Mutations in a nanobody designed against a bacterial DUF1330 protein

The target was a bacterial DUF1330 domain-containing protein: MTDLPVHVVANFTVQDAAKYREYEKGFFPILKKHGGEFITFDDSSVTFEGAAPPEGRIVLLKFPSQQAATAWYDDPDYQALSEHRRAGTTLNFLTMVHSIAPRN

The starting nanobody was: EVQLVESGGGLVKPGGSLRLSCAASGFTFDDYVMAWFRQAPGKEREFVSAILFNGLAFYADSVKGRFTISRDNAKNSLYLQMNSLRAEDTAVYYCARSRIFFLIRDPGEYDYWGQGTLVTVSS

This is the structural model for those sequences.
Amino acid sequence: MTDLPVHVVANFTVQDAAKYREYEKGFFPILKKHGGEFITFDDSSVTFEGAAPPEGRIVLLKFPSQQAATAWYDDPDYQALSEHRRAGTTLNFLTMVHSIAPRN
Amino acid sequence: EVQLVESGGGLVKPGGSLRLSCAASGFTFDDYVMAWFRQAPGKEREFVSAILFNGLAFYADSVKGRFTISRDNAKNSLYLQMNSLRAEDTAVYYCARSRIFFLIRDPGEYDYWGQGTLVTVSS
């Protein structure tokens, strides 16, 4: 688990575009600092089933380890940047997802 | 000074191919979303393709399967391989950059533009 990659999934709606843009301006450098990979984003996701479909944007990130993802989230520079995200979005979740260890 | 300089445009017959290049300087190329837009005479500038620093690419529906965007971060260069060209692809093609990926298809999100390179698809 500690040596396996992890994914981070976020789902949020943008309420204040100007504030959200300030978050994105600093996003990629801090992601890169922690070895994070930007996998995709989607504003038009399709929910096949479920009572609580995601609303707004989904972002998918990958980190080389749980330690890297935690260090990214705990980085004081990321936390300062995230105040723009908190002010500009309604966040449903920002969640780390563990990998299943490879078989054999 | 930020510069984006497009090249590779020209006259080509329908079904032909062209490769556009955009040379970038004056900024940290690796940190930007890069995009191609185009503008036909009398029409609004329209999104063609965008690519994130890590190679994740997005395309307008009208060019999917025919155009391929790529970037070489070591050479500060953006490319557009255009295959199976059609008359409706005739336009001035612009290279653009953005710090962010919020509204990647919206020209208003891009903060610097090249001067453009003309592509003419005609018999």
């Amino acid at each position: 688990m500690t040596d396996l990659p992890v994914h981070v999934v976020a789902n949020f709606t943008v309420q204040d575009a100007a504030k959200y843009r300030e978050y994105e301006k600093g996003f990629f450098p801090i992601l890169k600092k922690h070895g994070g990979e930007f996998i995709t984003f989607d504003d038009s996701s399709v929910t096949f089933e479920g009572a609580a479909p995601p609303e707004g944007r989904i972002v998918l990130l990958k980190f080389p380890s749980q330690q890297a993802a935690t260090a990214w989230y705990d980085d004081p520079d990321y936390q300062a940047l995230s105040e723009h995200r908190r002010a500009g979005t309604t966040l449903n979740f920002l969640t780390m997802v563990h990998s299943i260890a490879p078989r054999n | 000074e930020v510069q984006l300089v497009e090249s590779g445009g020209g006259l080509v017959k329908p079904g032909g191919s062209l490769r556009l290049s955009c040379a970038a300087s004056g900024f940290t190329f690796d940190d930007y979303v890069m995009a191609w837009f185009r503008q036909a005479p009398g029409k609004e500038r329209e999104f063609v393709s965008a690519i994130l620093f890590n190679g994740l690419a997005f395309y307008a529906d009208s060019v999917k399967g025919r155009f391929t965007i790529s970037r070489d971060n070591a050479k500060n260069s953006l490319y557009l391989q255009m295959n199976s060209l059609r008359a409706e692809d005739t336009a001035v093609y612009y290279c653009a950059r953005s710090r962010i990926f919020f509204l990647i298809r919206d020209p208003g999100e891009y903060d610097y533009w090249g001067q453009g390179t003309l592509v003419t698809v005609s018999s």

Binding was never measured, and all structures and outcomes described here are computed predictions.

The first variant was F53W/R99I. Binder F53, in CDR2, lay against target F28, while R99, in CDR3, rested on target K25 and hydrogen-bonded to its backbone. The mutations left the predicted interaction essentially undisturbed, and the starting sequence remained the working design. W53 reached target F38 as well as F28, I99 touched target K25 without the hydrogen bond, and binder I104 left target F41. Gains and losses may have cancelled.

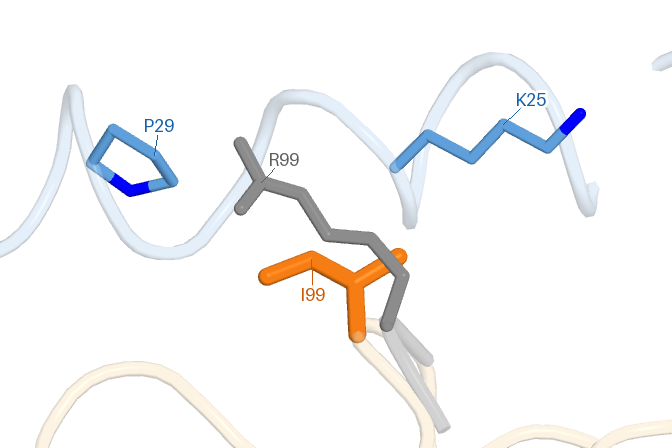
R99I beside target K25 and P29, with the old side chain gray, the new one orange and target residues blue. Throughout, dashed lines are the polar contacts of just the one model drawn; a bond that most other predictions lack is treated as absent in the text.

I100D/F102V changed two CDR3 residues. I100 had touched R21, E24 and K25 on a target helix, while F102 lay against target V14, A17, Y20 and R21 and hydrogen-bonded through its backbone to target E24 and R57. Predicted affinity fell far below that of the working design. No reliable binding pose emerged, though an aspartate near target E24 and the loss of a large ring were both plausible liabilities.

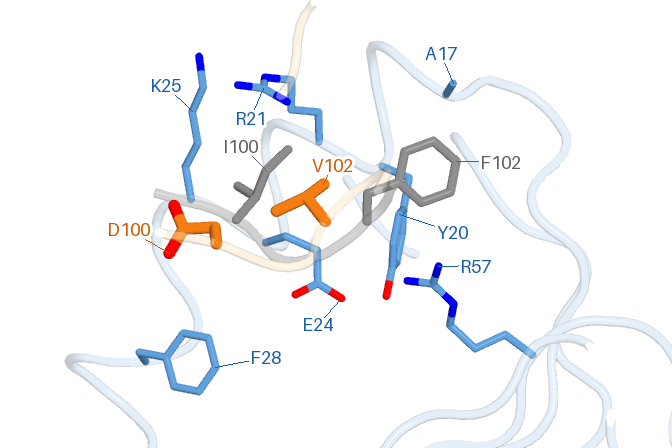
I100D and F102V with target Y20, R21, E24 and K25.

D30N/I104T altered D30, a CDR1 residue with no consistent target contact, and I104, which touched target F41. Predicted binding moved sharply downward. The nanobody could not be placed with confidence, so contacts offered no explanation and neither mutation could be singled out.

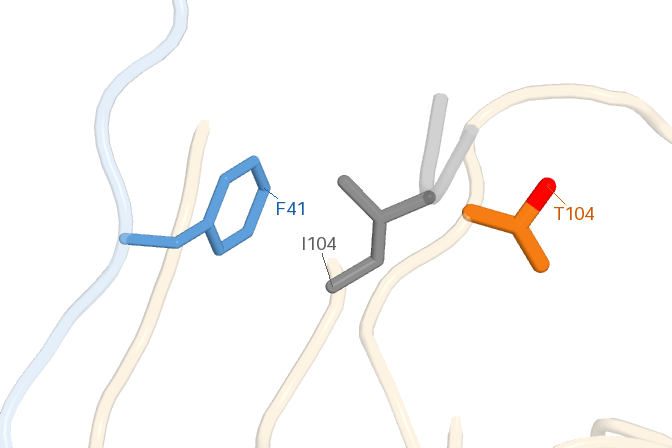
I104T beside target F41.

F102L replaced only the ring lying against target V14, A17, Y20 and R21. The mutation undermined the predicted interaction and left the pose uncertain. Since leucine is also hydrophobic, the site probably favored the size or flat face of an aromatic side chain.

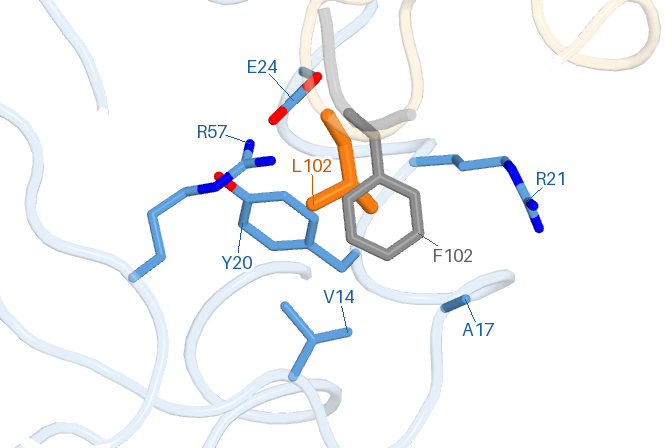
F102L among target V14, A17, Y20 and R21.

F101L made the same exchange next door, where F101 contacted target E24, F28, F38 and F41 and hydrogen-bonded to E24 through its backbone. Predicted affinity fell relative to the working design. Again there was no dependable pose, but leucine may have filled the space among the target's phenylalanines less well than a ring.

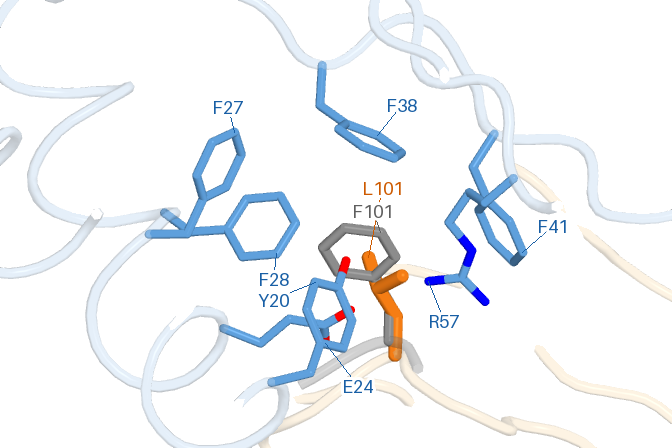
F101L among target E24, F28, F38 and F41.

I100T replaced the isoleucine resting on target R21, E24 and K25. Predicted binding moved upward, and this variant became the working design. T100 touched the same residues, so the contacts alone did not explain the gain. Threonine retains a branched shape while adding a hydroxyl, which may have suited these charged surroundings.

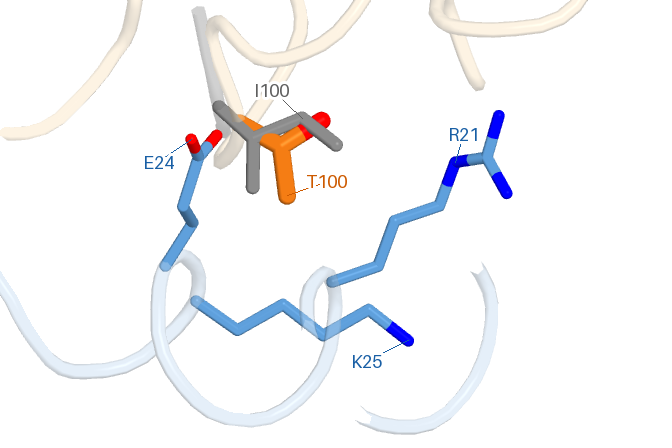
I100T beside target R21, E24 and K25.

T100K/F101L changed that threonine, on the target helix, together with the ring among target F28, F38 and F41. The pair severely undermined the modelled interaction, and no trustworthy pose resulted. F101L had already been unfavorable alone, and a lysine near target R21 and K25 may have added repulsion or crowding.

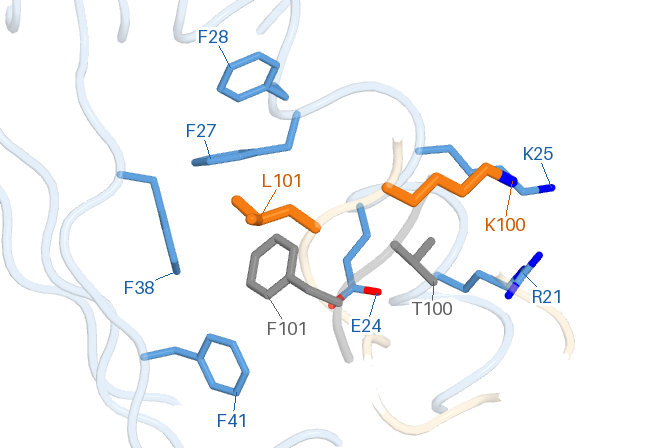
T100K and F101L with target R21, E24, K25, F28 and F38.

F53Y/R99E replaced F53, on target F28, and R99, hydrogen-bonded to the backbone of target K25. Predicted affinity rose, and both mutations joined I100T in the working design. Y53 touched target K32 as well as F28, and E99 lay against target K25. Binder D30 gained a backbone hydrogen bond to target K32, and F101 reached target F27, although L56, T100 and F102 lost contacts with target T40, K25 and R57, respectively. The added hydroxyl, the charge reversal beside a lysine, or both could have helped.

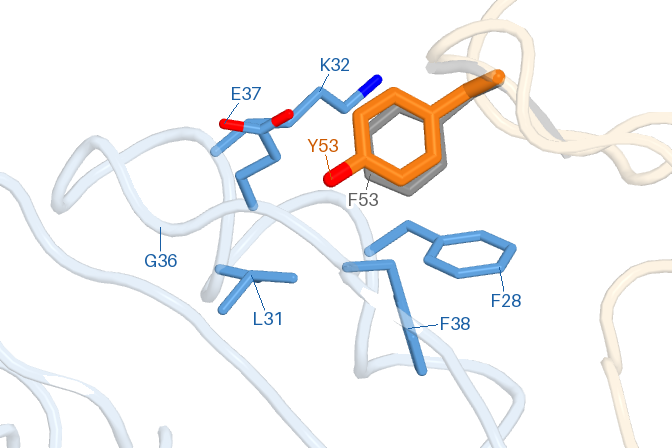
F53Y beside target F28, K32 and F38.

In F102Y/L103I, the old ring lay against target V14, A17, Y20 and R21, whereas L103 only grazed target R21 and R57. Predicted binding shifted upward, and both mutations were carried forward. Y102 kept the ring contacts and regained the backbone hydrogen bond to target R57, while I103 merely brushed target R21. Binder L56 and T100 picked up target F38 and K25, respectively, though E109 came near the like-charged target E24. Tyrosine perhaps suited this partly polar site, but its contribution was not separated from that of isoleucine.

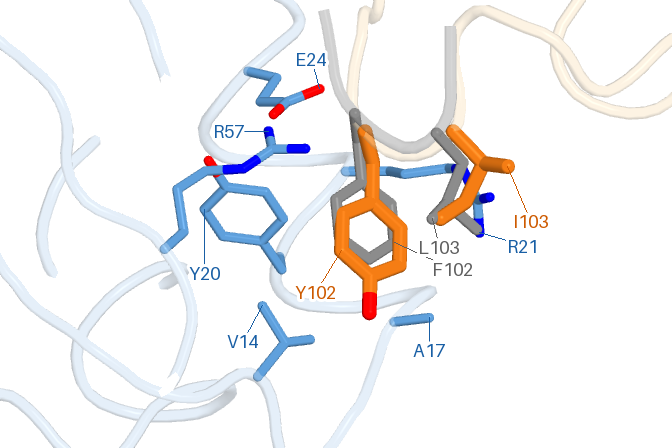
F102Y and L103I with target V14, A17, Y20, R21 and R57.

Y53W/T100A followed. Y53 by then touched target F28, K32 and F38 and hydrogen-bonded to the F38 backbone, while T100 met target R21, E24 and K25. The mutations greatly weakened the predicted interaction. W53 retained the aromatic neighbors but lost target K32 and the hydrogen bond, and A100 scarcely reached the helix. Binder D30, D31 and L56 also lost contacts. Tryptophan probably could not replace the tyrosine hydroxyl, and alanine may have been too small.

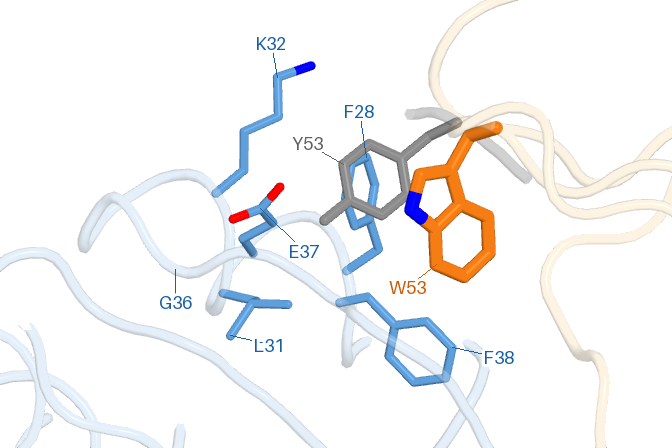
Y53W beside target F28, K32 and F38.

E99P/T100S altered E99, on target K25, and T100, on target R21, E24 and K25. Computed affinity fell steeply relative to the working design. P99 still touched target K25, while S100 exchanged threonine's packing for a hydrogen bond to target E24. Loss of the negative charge, loss of the methyl group or proline's constraint on the loop could each have contributed.

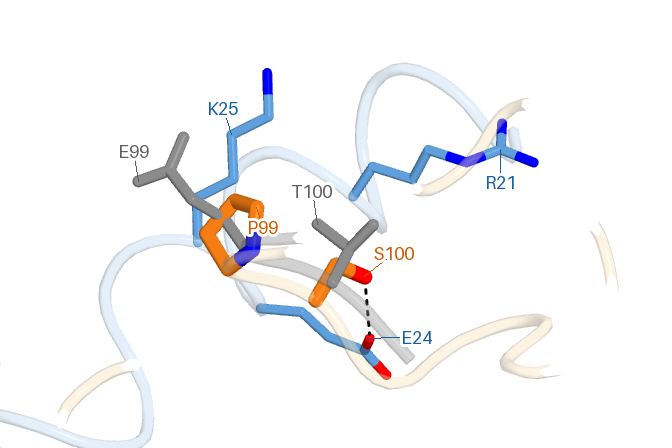
E99P and T100S beside target R21, E24 and K25.

Y102N/E109D removed the ring spanning target V14, A17, Y20 and R21 and shortened E109, which leaned on target R21 and formed a salt bridge with it. Predicted binding went sharply downward. The backbone hydrogen bonds of residue 102 and the salt bridge survived, but N102 packed against target Y20 alone, and D109 no longer packed against target R21. Polar links apparently could not compensate for the lost surface contact.

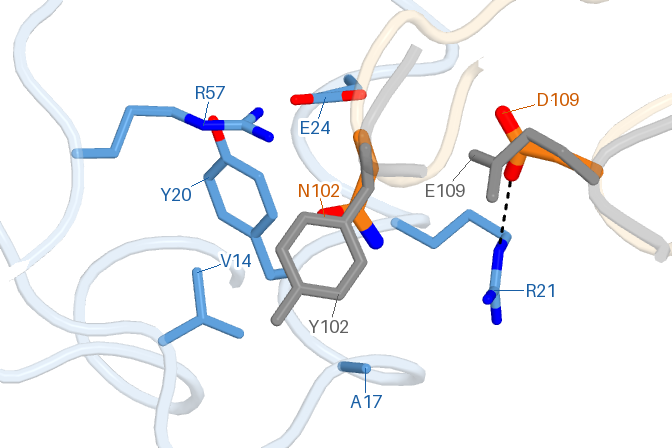
Y102N and E109D with target V14, A17, Y20 and R21.

D30Q/D31Q neutralized two CDR1 residues. D30 made a backbone hydrogen bond to target K32, while D31 formed a salt bridge with that lysine and touched target P29. The changes strongly undermined the predicted interaction. Q31 kept the proline contact without the salt bridge, Q30 only skimmed target K32, and binder Y53 lost touch with it. Negative charge here likely helped to hold the lysine in place.

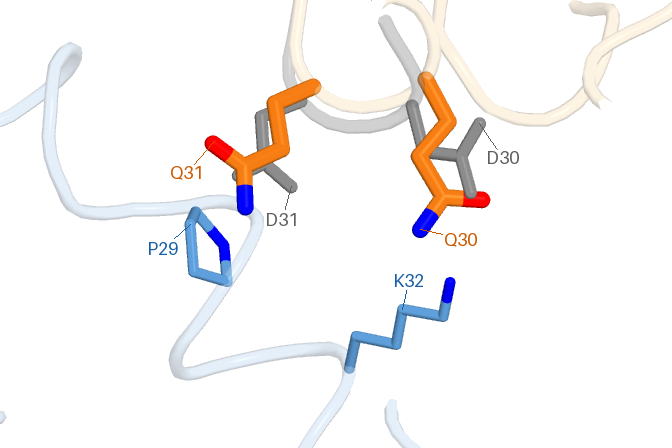
D30Q and D31Q beside target P29 and K32.

Y53F removed just the hydroxyl from the tyrosine that touched target F28, K32 and F38 and bonded to the F38 backbone. Predicted affinity dropped far below that of the working design. F53 retained only target F28, and several contacts shifted elsewhere. This single reversion showed that the hydroxyl mattered in the model, probably because its hydrogen bond anchored the ring against the target strand.

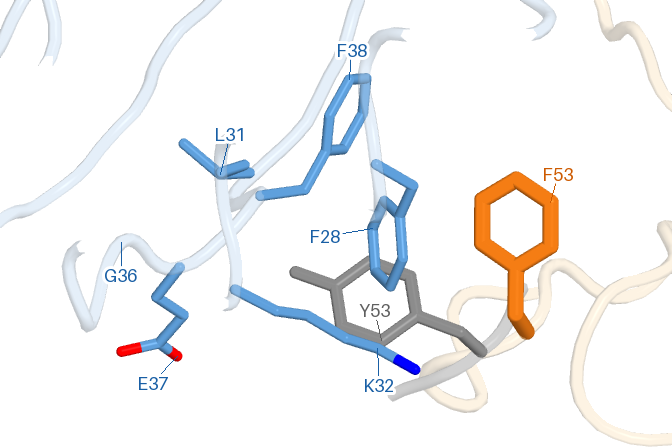
Y53F beside target F28, K32 and F38.

L56I/F101Y changed L56, in CDR2 against target F38, and F101, among target E24, F28, F38 and F41. Predicted binding showed no clear movement, and the working design was retained. I56 additionally touched target I39, and Y101 reproduced the contacts of phenylalanine. Both sites seemed to tolerate these conservative exchanges, at least together.

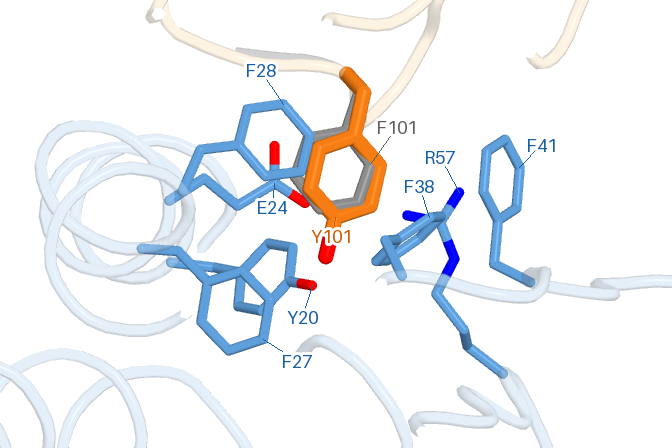
F101Y among target E24, F28, F38 and F41.

T100I/Y102F restored two starting residues, replacing T100 on target R21, E24 and K25 and Y102 on target V14, A17, Y20 and R21. The reversions greatly weakened the modelled interaction. I100 lost target R21, and F102 moved to a different site, formed by target E24, F27, F38, F41 and V59. Binder D30, D31 and Y53 also lost contacts. One or both hydroxyls may have helped to keep CDR3 in its previous position.

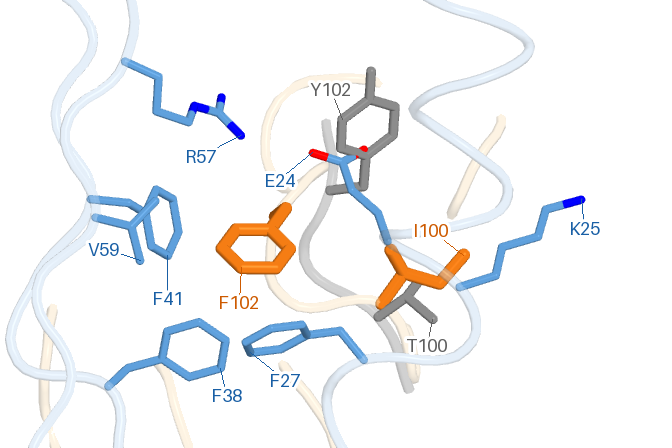
T100I and Y102F with target E24, K25, F27, F38, F41 and V59, the old binder laid onto the new pose.

The best design overall was F53Y/R99E/I100T/F102Y/L103I, which had a confidently modelled interface and was predicted to bind far better than the starting nanobody: EVQLVESGGGLVKPGGSLRLSCAASGFTFDDYVMAWFRQAPGKEREFVSAILYNGLAFYADSVKGRFTISRDNAKNSLYLQMNSLRAEDTAVYYCARSETFYIIRDPGEYDYWGQGTLVTVSS

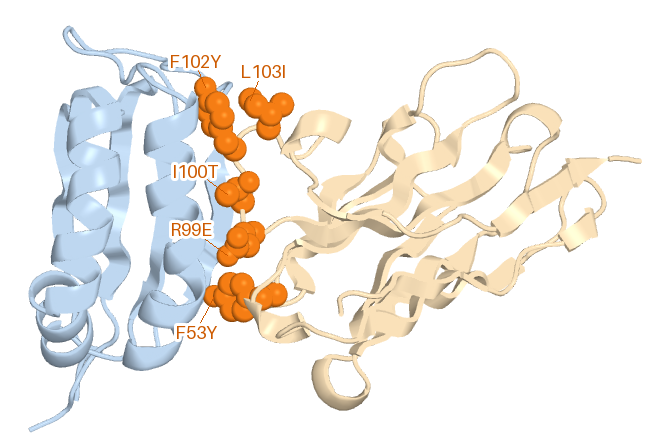
The whole final complex, with the target pale blue, the binder pale orange and side chains that differ from the start as orange spheres.

Against this target, the predictions favored an interface built on three binder aromatics. Position 53 called for tyrosine, which could both lie against target F28 and hydrogen-bond to the backbone of target F38. Position 101 accepted phenylalanine or tyrosine among target F28, F38 and F41. Position 102 needed a ring against target V14, A17, Y20 and R21, and held tyrosine in the best design.

Around these rings, the predictions favored threonine at binder position 100 against the charged helix, and acidic residues facing the target's basic ones: D30 and D31 at target K32 and, less certainly, E99 at target K25 and E109 at target R21. They argued against removing the hydroxyl at 53 or the rings at 101 and 102. On the evidence of paired mutations only, they also discouraged neutralizing the CDR1 aspartates and placing a charged or smaller side chain at 100.